# Tuning a nanobody against a Babesia duncani leucine-rich repeat protein

Target sequence: MKLTLEIISQARQFLDPTGNRTISLRATKDQYDTIDLSGNNIVKLENFPILPGLKTLIVANNKIAKIGADLADNLPNLTSIVLSGNSISKFADLEPIFRLEHLERLAILDNPVVALEDFYYKVIYNKPCLRYMNFAKVSANDVKAANQLFNMAH

Starting nanobody (VHH): EVQLVESGGGLVQPGGSLRLSCAASGVTSSDYMMGWFRQAPGKGREFVATHSIFLGIERTNYADSVKGRFTISRDNAGNSVYLQMNSLRAEDTAVYYCLFVAYPPGGREGYTKYWGQGTQVTVSS

A model of the two together, with the target as the first chain:
């Protein structure tokens, strides 16, 4: 199943006291800043509306193998994404994640891609502003190690 | 420390079959991913197939190039994984490396990867 405007448009919607539209797909809080789509058989992460208020996207335990190239355009202020328990197998398929200008937290355990050589440091090299990887803090030594591994190739 | 023993490689004609085995010993983690990556001469290591148990969920993944031809399975009694390779093609020729990834409890922190020494699969007439 692809995430589509029809799925999002069917989500619970209401107006807050200021008249702003609110979307909740798996409401744990009555707020705009988090969408949780875990356990939904999503195959490609795409077709978001433009959601400038969204900070956290949780898509754990789907079947995501591909990520749409326009993710950062639609979710420009995303700071946290949880991709754990999906089907991403190629490092190149994470490129849309690295375009997320404000990304601080990435969780991606239990995807085939984590087995690639130097995956942890390759992510850090491509996203040096990342503060947390798989819920563990990215240290200054991790950034240094990533630069040592990959700067000779560039 | 986890030790991996691969077997089952060899020379086979196009259209033939092989069955790879990988036995893991020293496993202390209840959450893990096992499977195979392969490396052809002059190329990087490429994903083939994985089977994982993570936070109560079993997951199987295949590379597009092997779907419908290869089947990964595991031994219910132990920490062994098998790759049944059918309808083999010349482009499947590679060294096949067994992979074991140990996940920490609770899924919060890093993970540890273990590789086997590899087994050669050669598909040639």

The target was the bifunctional leucine-rich repeat/U2 small nuclear ribonucleoprotein A of Babesia duncani, or possibly one domain of it. Numbering runs sequentially along each chain, without an antibody scheme. Every structure and binding outcome here was computed, with no experimental measurement behind it.

The site combined polar loops, containing target Asn61, Gly85, Ser87, Ser89 and Asp110, with a nonpolar surface made of target Leu109, Pro112, Val114, Ala115 and Leu116. The starting binder reached it with all three CDRs and part of its framework. A script chose the replacements, and each variant was built on the running best and compared with it.

## 1. Tyr103→Phe

Predicted binding improved after Tyr103→Phe in CDR3. The tyrosine had rested against target Leu109 and Asp110 and hydrogen-bonded to the Asp110 backbone. Phenylalanine, which lacks the hydroxyl, kept the packing without the bond, while binder Glu109 gained a contact with target Tyr120.

The ring therefore seemed to be the useful part. A hydroxyl must shed water to enter an interface, and its hydrogen bond may not have repaid that cost here. This variant became the running best.

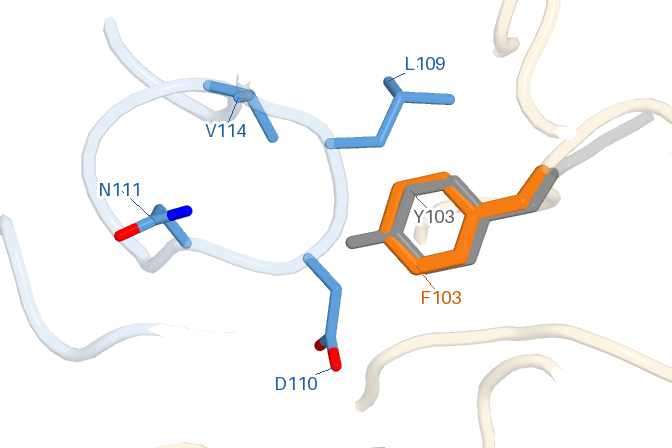
Tyr103→Phe beside target Leu109, Asp110, Asn111 and Val114, with the old side chain gray, the new one orange and target residues blue. Here and below, any dashes link polar atoms that lie close in one sampled model; some don't hold up in repeat predictions, and the text doesn't count them.

## 2. Pro105→Leu

With Pro105→Leu introduced, the computed affinity fell. Neither residue at this CDR3 position made a lasting contact with the target, so the contacts did not explain the drop. Proline restricts its backbone and may have helped shape the loop. It stayed in the running best.

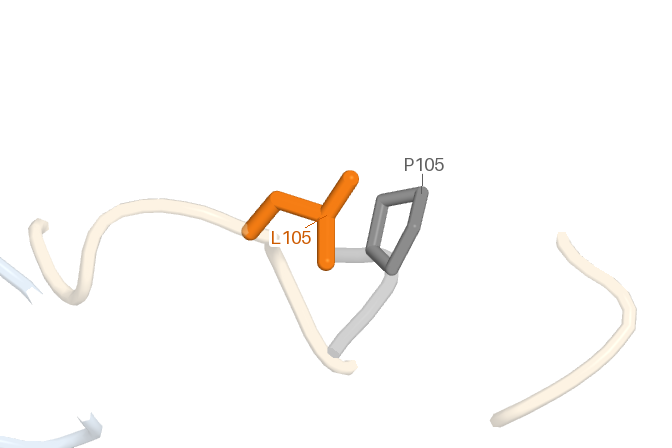
Pro105→Leu, with the old binder laid onto the new pose and no target residue near enough to draw.

## 3. Leu99→Asp

The consequence of Leu99→Asp was a large loss in predicted binding. At the base of CDR3, leucine had sat against target Ala115, whereas the aspartate variant gave no reliable model of the complex. An alanine methyl group cannot replace the water around a carboxylate, so burying a charge was the likely problem. Leu99 was retained.

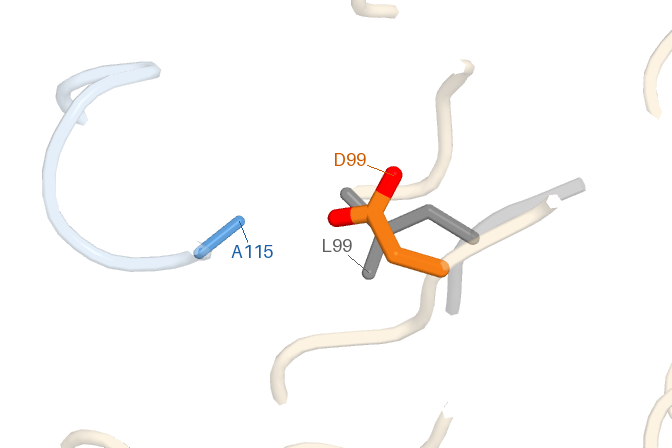
Leu99→Asp next to target Ala115.

## 4. Ser52→Gly/Glu109→Ile/Tyr111→Phe

Ser52→Gly/Glu109→Ile/Tyr111→Phe made the binder much less sticky in the prediction. In CDR2, Ser52 had hydrogen-bonded to target Asp110. In CDR3, Glu109 had touched target Tyr120, and Tyr111 had lain against target Leu109 and Val114 while bonding to the Val114 backbone.

The variant could not be placed on the target with confidence and was dropped. Removing the serine and tyrosine hydroxyls plausibly cost polar anchors, but the effects of the three replacements could not be separated.

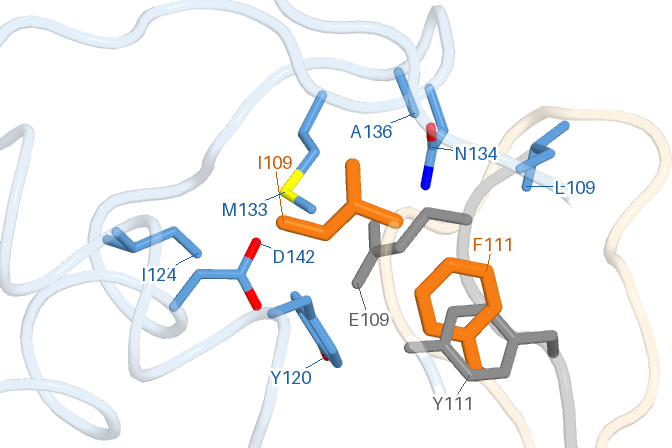
Glu109→Ile/Tyr111→Phe among target residues including Leu109, Tyr120 and Asn134.

## 5. Val101→Leu/Pro105→Leu/Glu109→Arg

Modelled binding improved after Val101→Leu/Pro105→Leu/Glu109→Arg, all in CDR3. Val101 had only grazed target Ala115, but the longer leucine packed against both Val114 and Ala115. Binder Leu105 had no steady partner, Arg109 gave up the glutamate's contact with target Tyr120, and binder Met33 gained one with target Asp110.

Fuller coverage of the nonpolar patch by Leu101 was an attractive explanation, particularly as Pro105→Leu had been unfavorable alone. However, no variant isolated it, and the charge reversal at binder position 109 could also have contributed. All three replacements joined Phe103 in the running best.

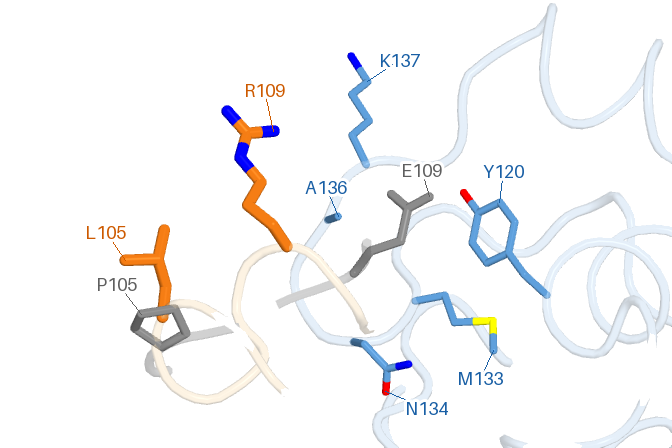
Pro105→Leu/Glu109→Arg with target Tyr120, Met133, Asn134, Ala136 and Lys137.

## 6. Leu101→Gln/Gly106→Asp/Tyr111→Lys

With Leu101→Gln/Gly106→Asp/Tyr111→Lys in CDR3, the expected affinity fell sharply. Gln101 still reached target Val114 but lost Ala115. Gly106 had brushed target Leu109, whereas Asp106 found no stable partner. Lys111 kept neither the tyrosine's packing nor its backbone hydrogen bond at target Val114, and binder Met33 lost target Asp110 and Asn111.

Elsewhere, binder Phe54 met target Ser84, and binder Arg109 touched target Tyr120 and formed a salt bridge with Asp142. These gains apparently could not offset putting polar groups against a nonpolar surface. None of the replacements was kept.

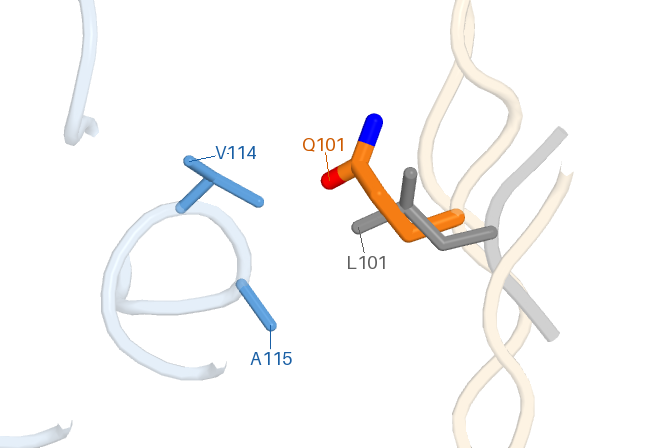
Leu101→Gln beside target Val114 and Ala115.

## 7. Phe54→Glu/Leu101→Ile/Tyr111→Arg

Phe54→Glu/Leu101→Ile/Tyr111→Arg brought a large loss in computed binding. Phe54 in CDR2 had covered target Leu109 and Asp110, while binder Leu101 and Tyr111 had converged on target Val114. No dependable complex emerged, and the variant was set aside.

Glutamate may have been repelled by target Asp110. Isoleucine also branches closer to the backbone than leucine, and arginine swaps an aromatic ring for a flexible, charged chain, so any of the three could have spoiled the fit.

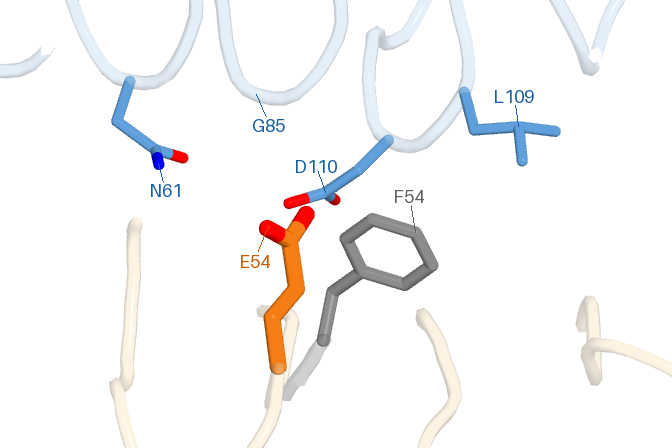
Phe54→Glu laid onto the earlier design's pose, near target Asn61, Gly85, Leu109 and Asp110.

## 8. Arg59→Phe/Tyr111→Phe/Lys113→Gly

Arg59→Phe/Tyr111→Phe/Lys113→Gly left the binder with a far weaker predicted grip. Arg59 in CDR2 had formed a salt bridge with target Asp110 and hydrogen bonds to target Asn61 and the Gly85 backbone. In CDR3, Tyr111 had bonded to the backbone of target Val114, and Lys113 to that of Ala115 and Leu116.

None of the new residues could donate a side-chain hydrogen bond, which probably explained why no convincing binding mode remained. Their individual shares were unknown, and the running best stood.

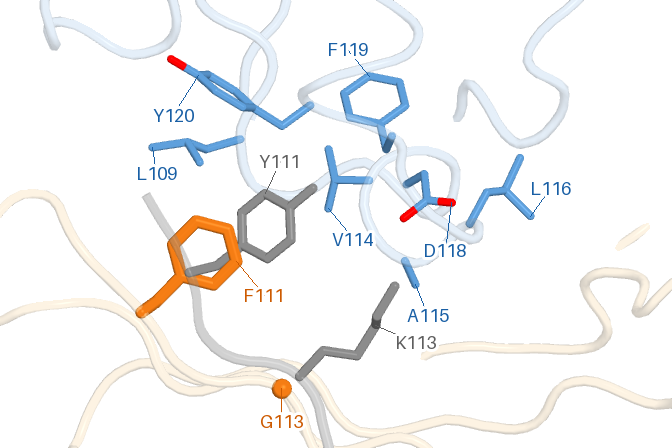
Tyr111→Phe/Lys113→Gly laid onto the earlier design's pose, with target residues including Val114, Ala115 and Leu116.

## 9. Ser52→Asn

Predicted binding was greatly reduced after Ser52→Asn. The CDR2 serine had hydrogen-bonded to target Asp110, and with asparagine the binder's placement became uncertain. Asparagine can also donate hydrogen bonds, but it is larger and holds its donor farther out. This single replacement suggested that polarity was not enough and that serine's size and geometry mattered. Ser52 stayed.

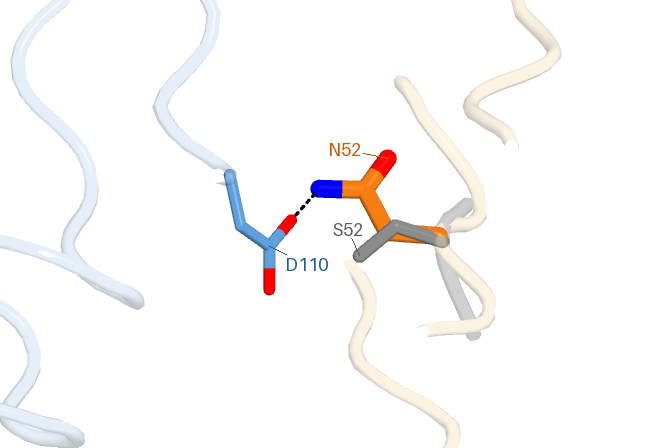
Ser52→Asn next to target Asp110.

## 10. Met33→Leu

With Met33→Leu in CDR1, the modelled affinity dropped steeply. Methionine had stretched across target Asp110, Asn111 and Pro112, whereas leucine only skimmed Asp110. Binder framework residue Phe37 also lost its contact with target Leu116.

Although both side chains are hydrophobic, the shorter, branched leucine seemed unable to follow the surface as flexible methionine had. Met33 was retained.

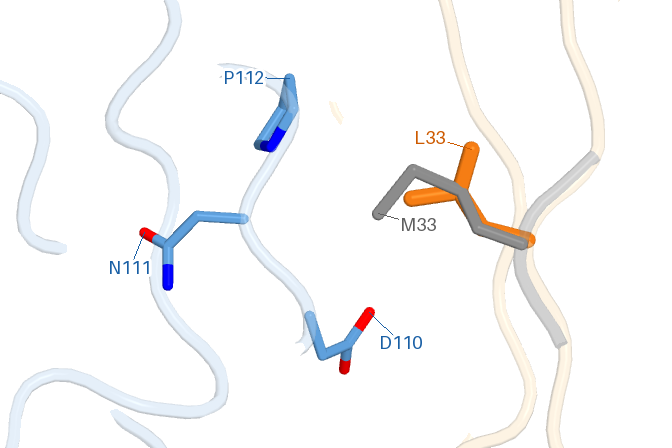
Met33→Leu beside target Asp110, Asn111 and Pro112.

## 11. Phe54→Ile/Arg59→Lys/Gly107→Pro

The result of Phe54→Ile/Arg59→Lys/Gly107→Pro was a heavy loss in predicted binding. The variant gave no trustworthy complex and was discarded. Isoleucine removed the flat ring that had lain on target Leu109 and Asp110. Lysine preserved the positive charge but lacked arginine's broad guanidinium group, which may have been needed to link target Asn61, Gly85 and Asp110.

In CDR3, Gly107 had lightly touched target Leu109 and Asn134, and proline could have distorted the loop there. No single cause could be assigned.

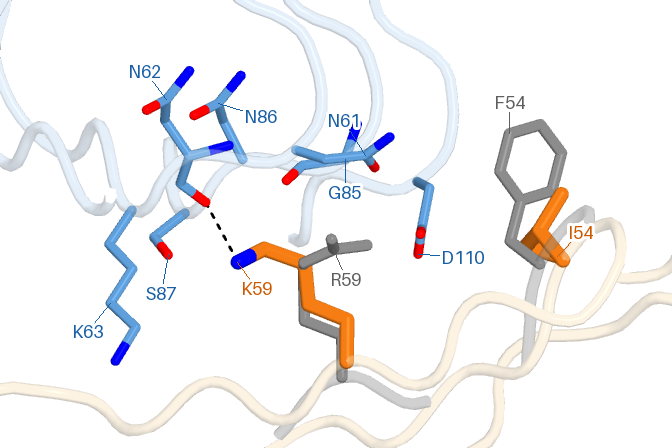
Phe54→Ile/Arg59→Lys among target residues including Asn61, Gly85, Ser87 and Asp110.

## 12. Ser52→Asp/Phe54→Tyr/Arg59→Pro

Ser52→Asp/Phe54→Tyr/Arg59→Pro rendered the binder far less sticky in the computation. All three CDR2 residues had contacted target Asp110, and the variant had no well-defined position on the target.

Introducing a negative charge near that aspartate while removing its salt-bridge partner was probably unfavorable, and proline may also have strained the backbone. The effect of the added tyrosine hydroxyl could not be read against that background. The running best was unchanged.

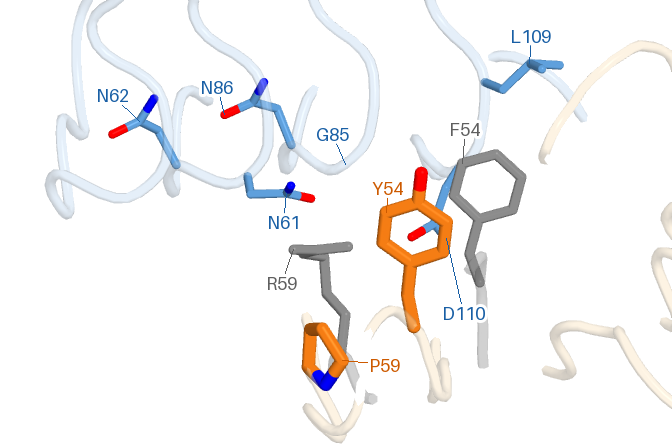
Phe54→Tyr/Arg59→Pro laid onto the earlier design's pose, with target residues including Asn61, Gly85, Leu109 and Asp110.

## 13. Tyr111→His

Computed binding was reduced after Tyr111→His. The CDR3 tyrosine had packed against target Val114 and bonded to its backbone, while histidine held no persistent contact. Binder Arg109 picked up target Tyr120, but binder Met33 lost target Asn111 and binder Phe37 lost target Leu116.

The smaller, more polar ring probably lacked the reach to do tyrosine's job. This isolated replacement supported keeping Tyr111, without distinguishing the value of its ring from that of its hydroxyl.

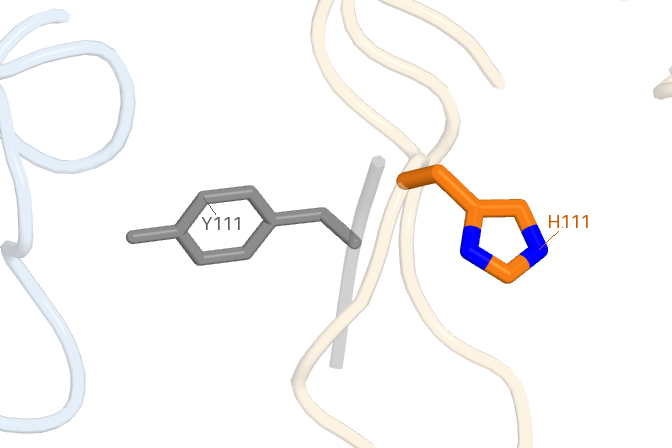
Tyr111→His, with the old binder laid onto the new pose and no target residue close enough to show.

## 14. Gly107→Leu

With Gly107→Leu introduced, the predicted affinity fell. The glycine's glancing contacts with target Leu109 and Asn134 gave way to an equally marginal one with target Ala136, and binder Tyr111 lost its hydrogen bond to the target Val114 backbone.

The extra bulk thus bought little packing. Glycine may have allowed a CDR3 shape that positioned Tyr111, an idea also compatible with the earlier variant containing Pro107. Gly107 stayed.

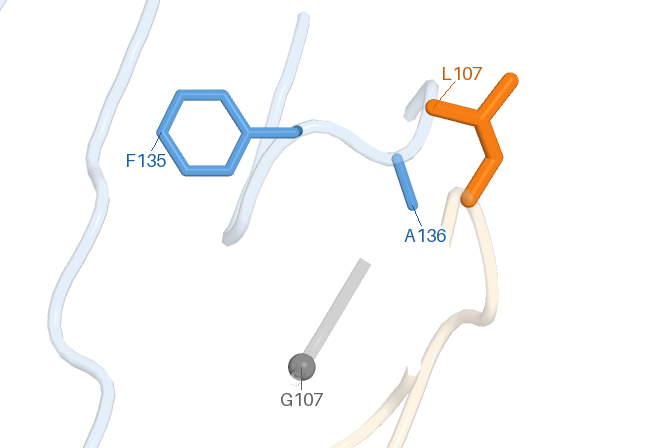
Gly107→Leu near target Phe135 and Ala136, with the old binder laid onto the new pose.

## 15. Thr50→Met/Phe54→Ser/Arg108→Lys

Thr50→Met/Phe54→Ser/Arg108→Lys produced a large loss in modelled binding. In CDR2, Thr50 had scarcely reached target Pro112, whereas methionine packed against Asn111 and Pro112. Ser54 hydrogen-bonded to target Asp110 but lost the ring's contact with Leu109. In CDR3, Lys108 grazed target Ala136, where arginine had lacked a steady partner.

Binder Pro104 also met target Leu109, binder Arg109 paired with target Asp142, and binder Tyr111 bonded to the target Ile108 backbone. Yet binder Met33 lost target Asp110, Asn111 and Pro112. Met50 may have displaced it, although the missing Phe54 ring could have mattered as much. The variant was not kept.

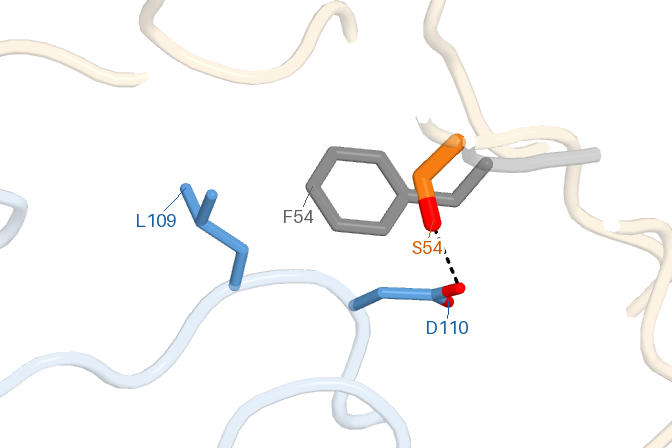
Phe54→Ser beside target Leu109 and Asp110.

## The resulting design and what the predictions favor

The overall best was variant 5, carrying Val101→Leu/Tyr103→Phe/Pro105→Leu/Glu109→Arg. Its predicted binding was far better than that of the starting nanobody, and its interface was modelled with confidence.

Final sequence: EVQLVESGGGLVQPGGSLRLSCAASGVTSSDYMMGWFRQAPGKGREFVATHSIFLGIERTNYADSVKGRFTISRDNAGNSVYLQMNSLRAEDTAVYYCLFLAFPLGGRRGYTKYWGQGTQVTVSS

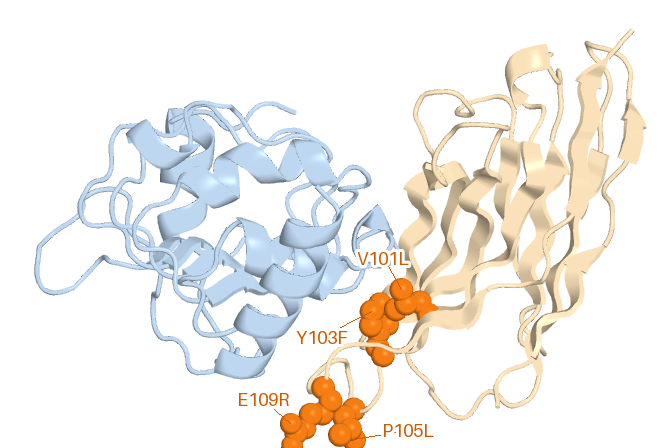
The final complex, with the target pale blue, the binder pale orange and side chains that differ from the start as orange spheres.

Around target Asp110, the predictions favor precisely shaped partners on the binder: a small hydroxyl at position 52, an arginine at 59 that also reaches the neighboring target loops, and a flexible methionine at 33 extending to target Pro112. Phenylalanines at binder positions 54 and 103 cover target Leu109 and Asp110. The case for Phe54 and Arg59 is less direct, since they were only replaced in combinations.

Along target Val114 to Leu116, the predictions favor nonpolar packing from binder Leu99 and probably Leu101, with Tyr111 and Lys113 hydrogen-bonding to the target backbone. Binder framework residues Phe37, Phe47 and Asn61 complete the interface but were never varied.

The predictions argue against acidic side chains facing target Ala115 or, less certainly, Asp110, and against bulk at binder position 107. They also discourage seemingly conservative replacements at binder Met33, Ser52 and Tyr111, and trading these central contacts for peripheral ones such as a salt bridge to target Asp142.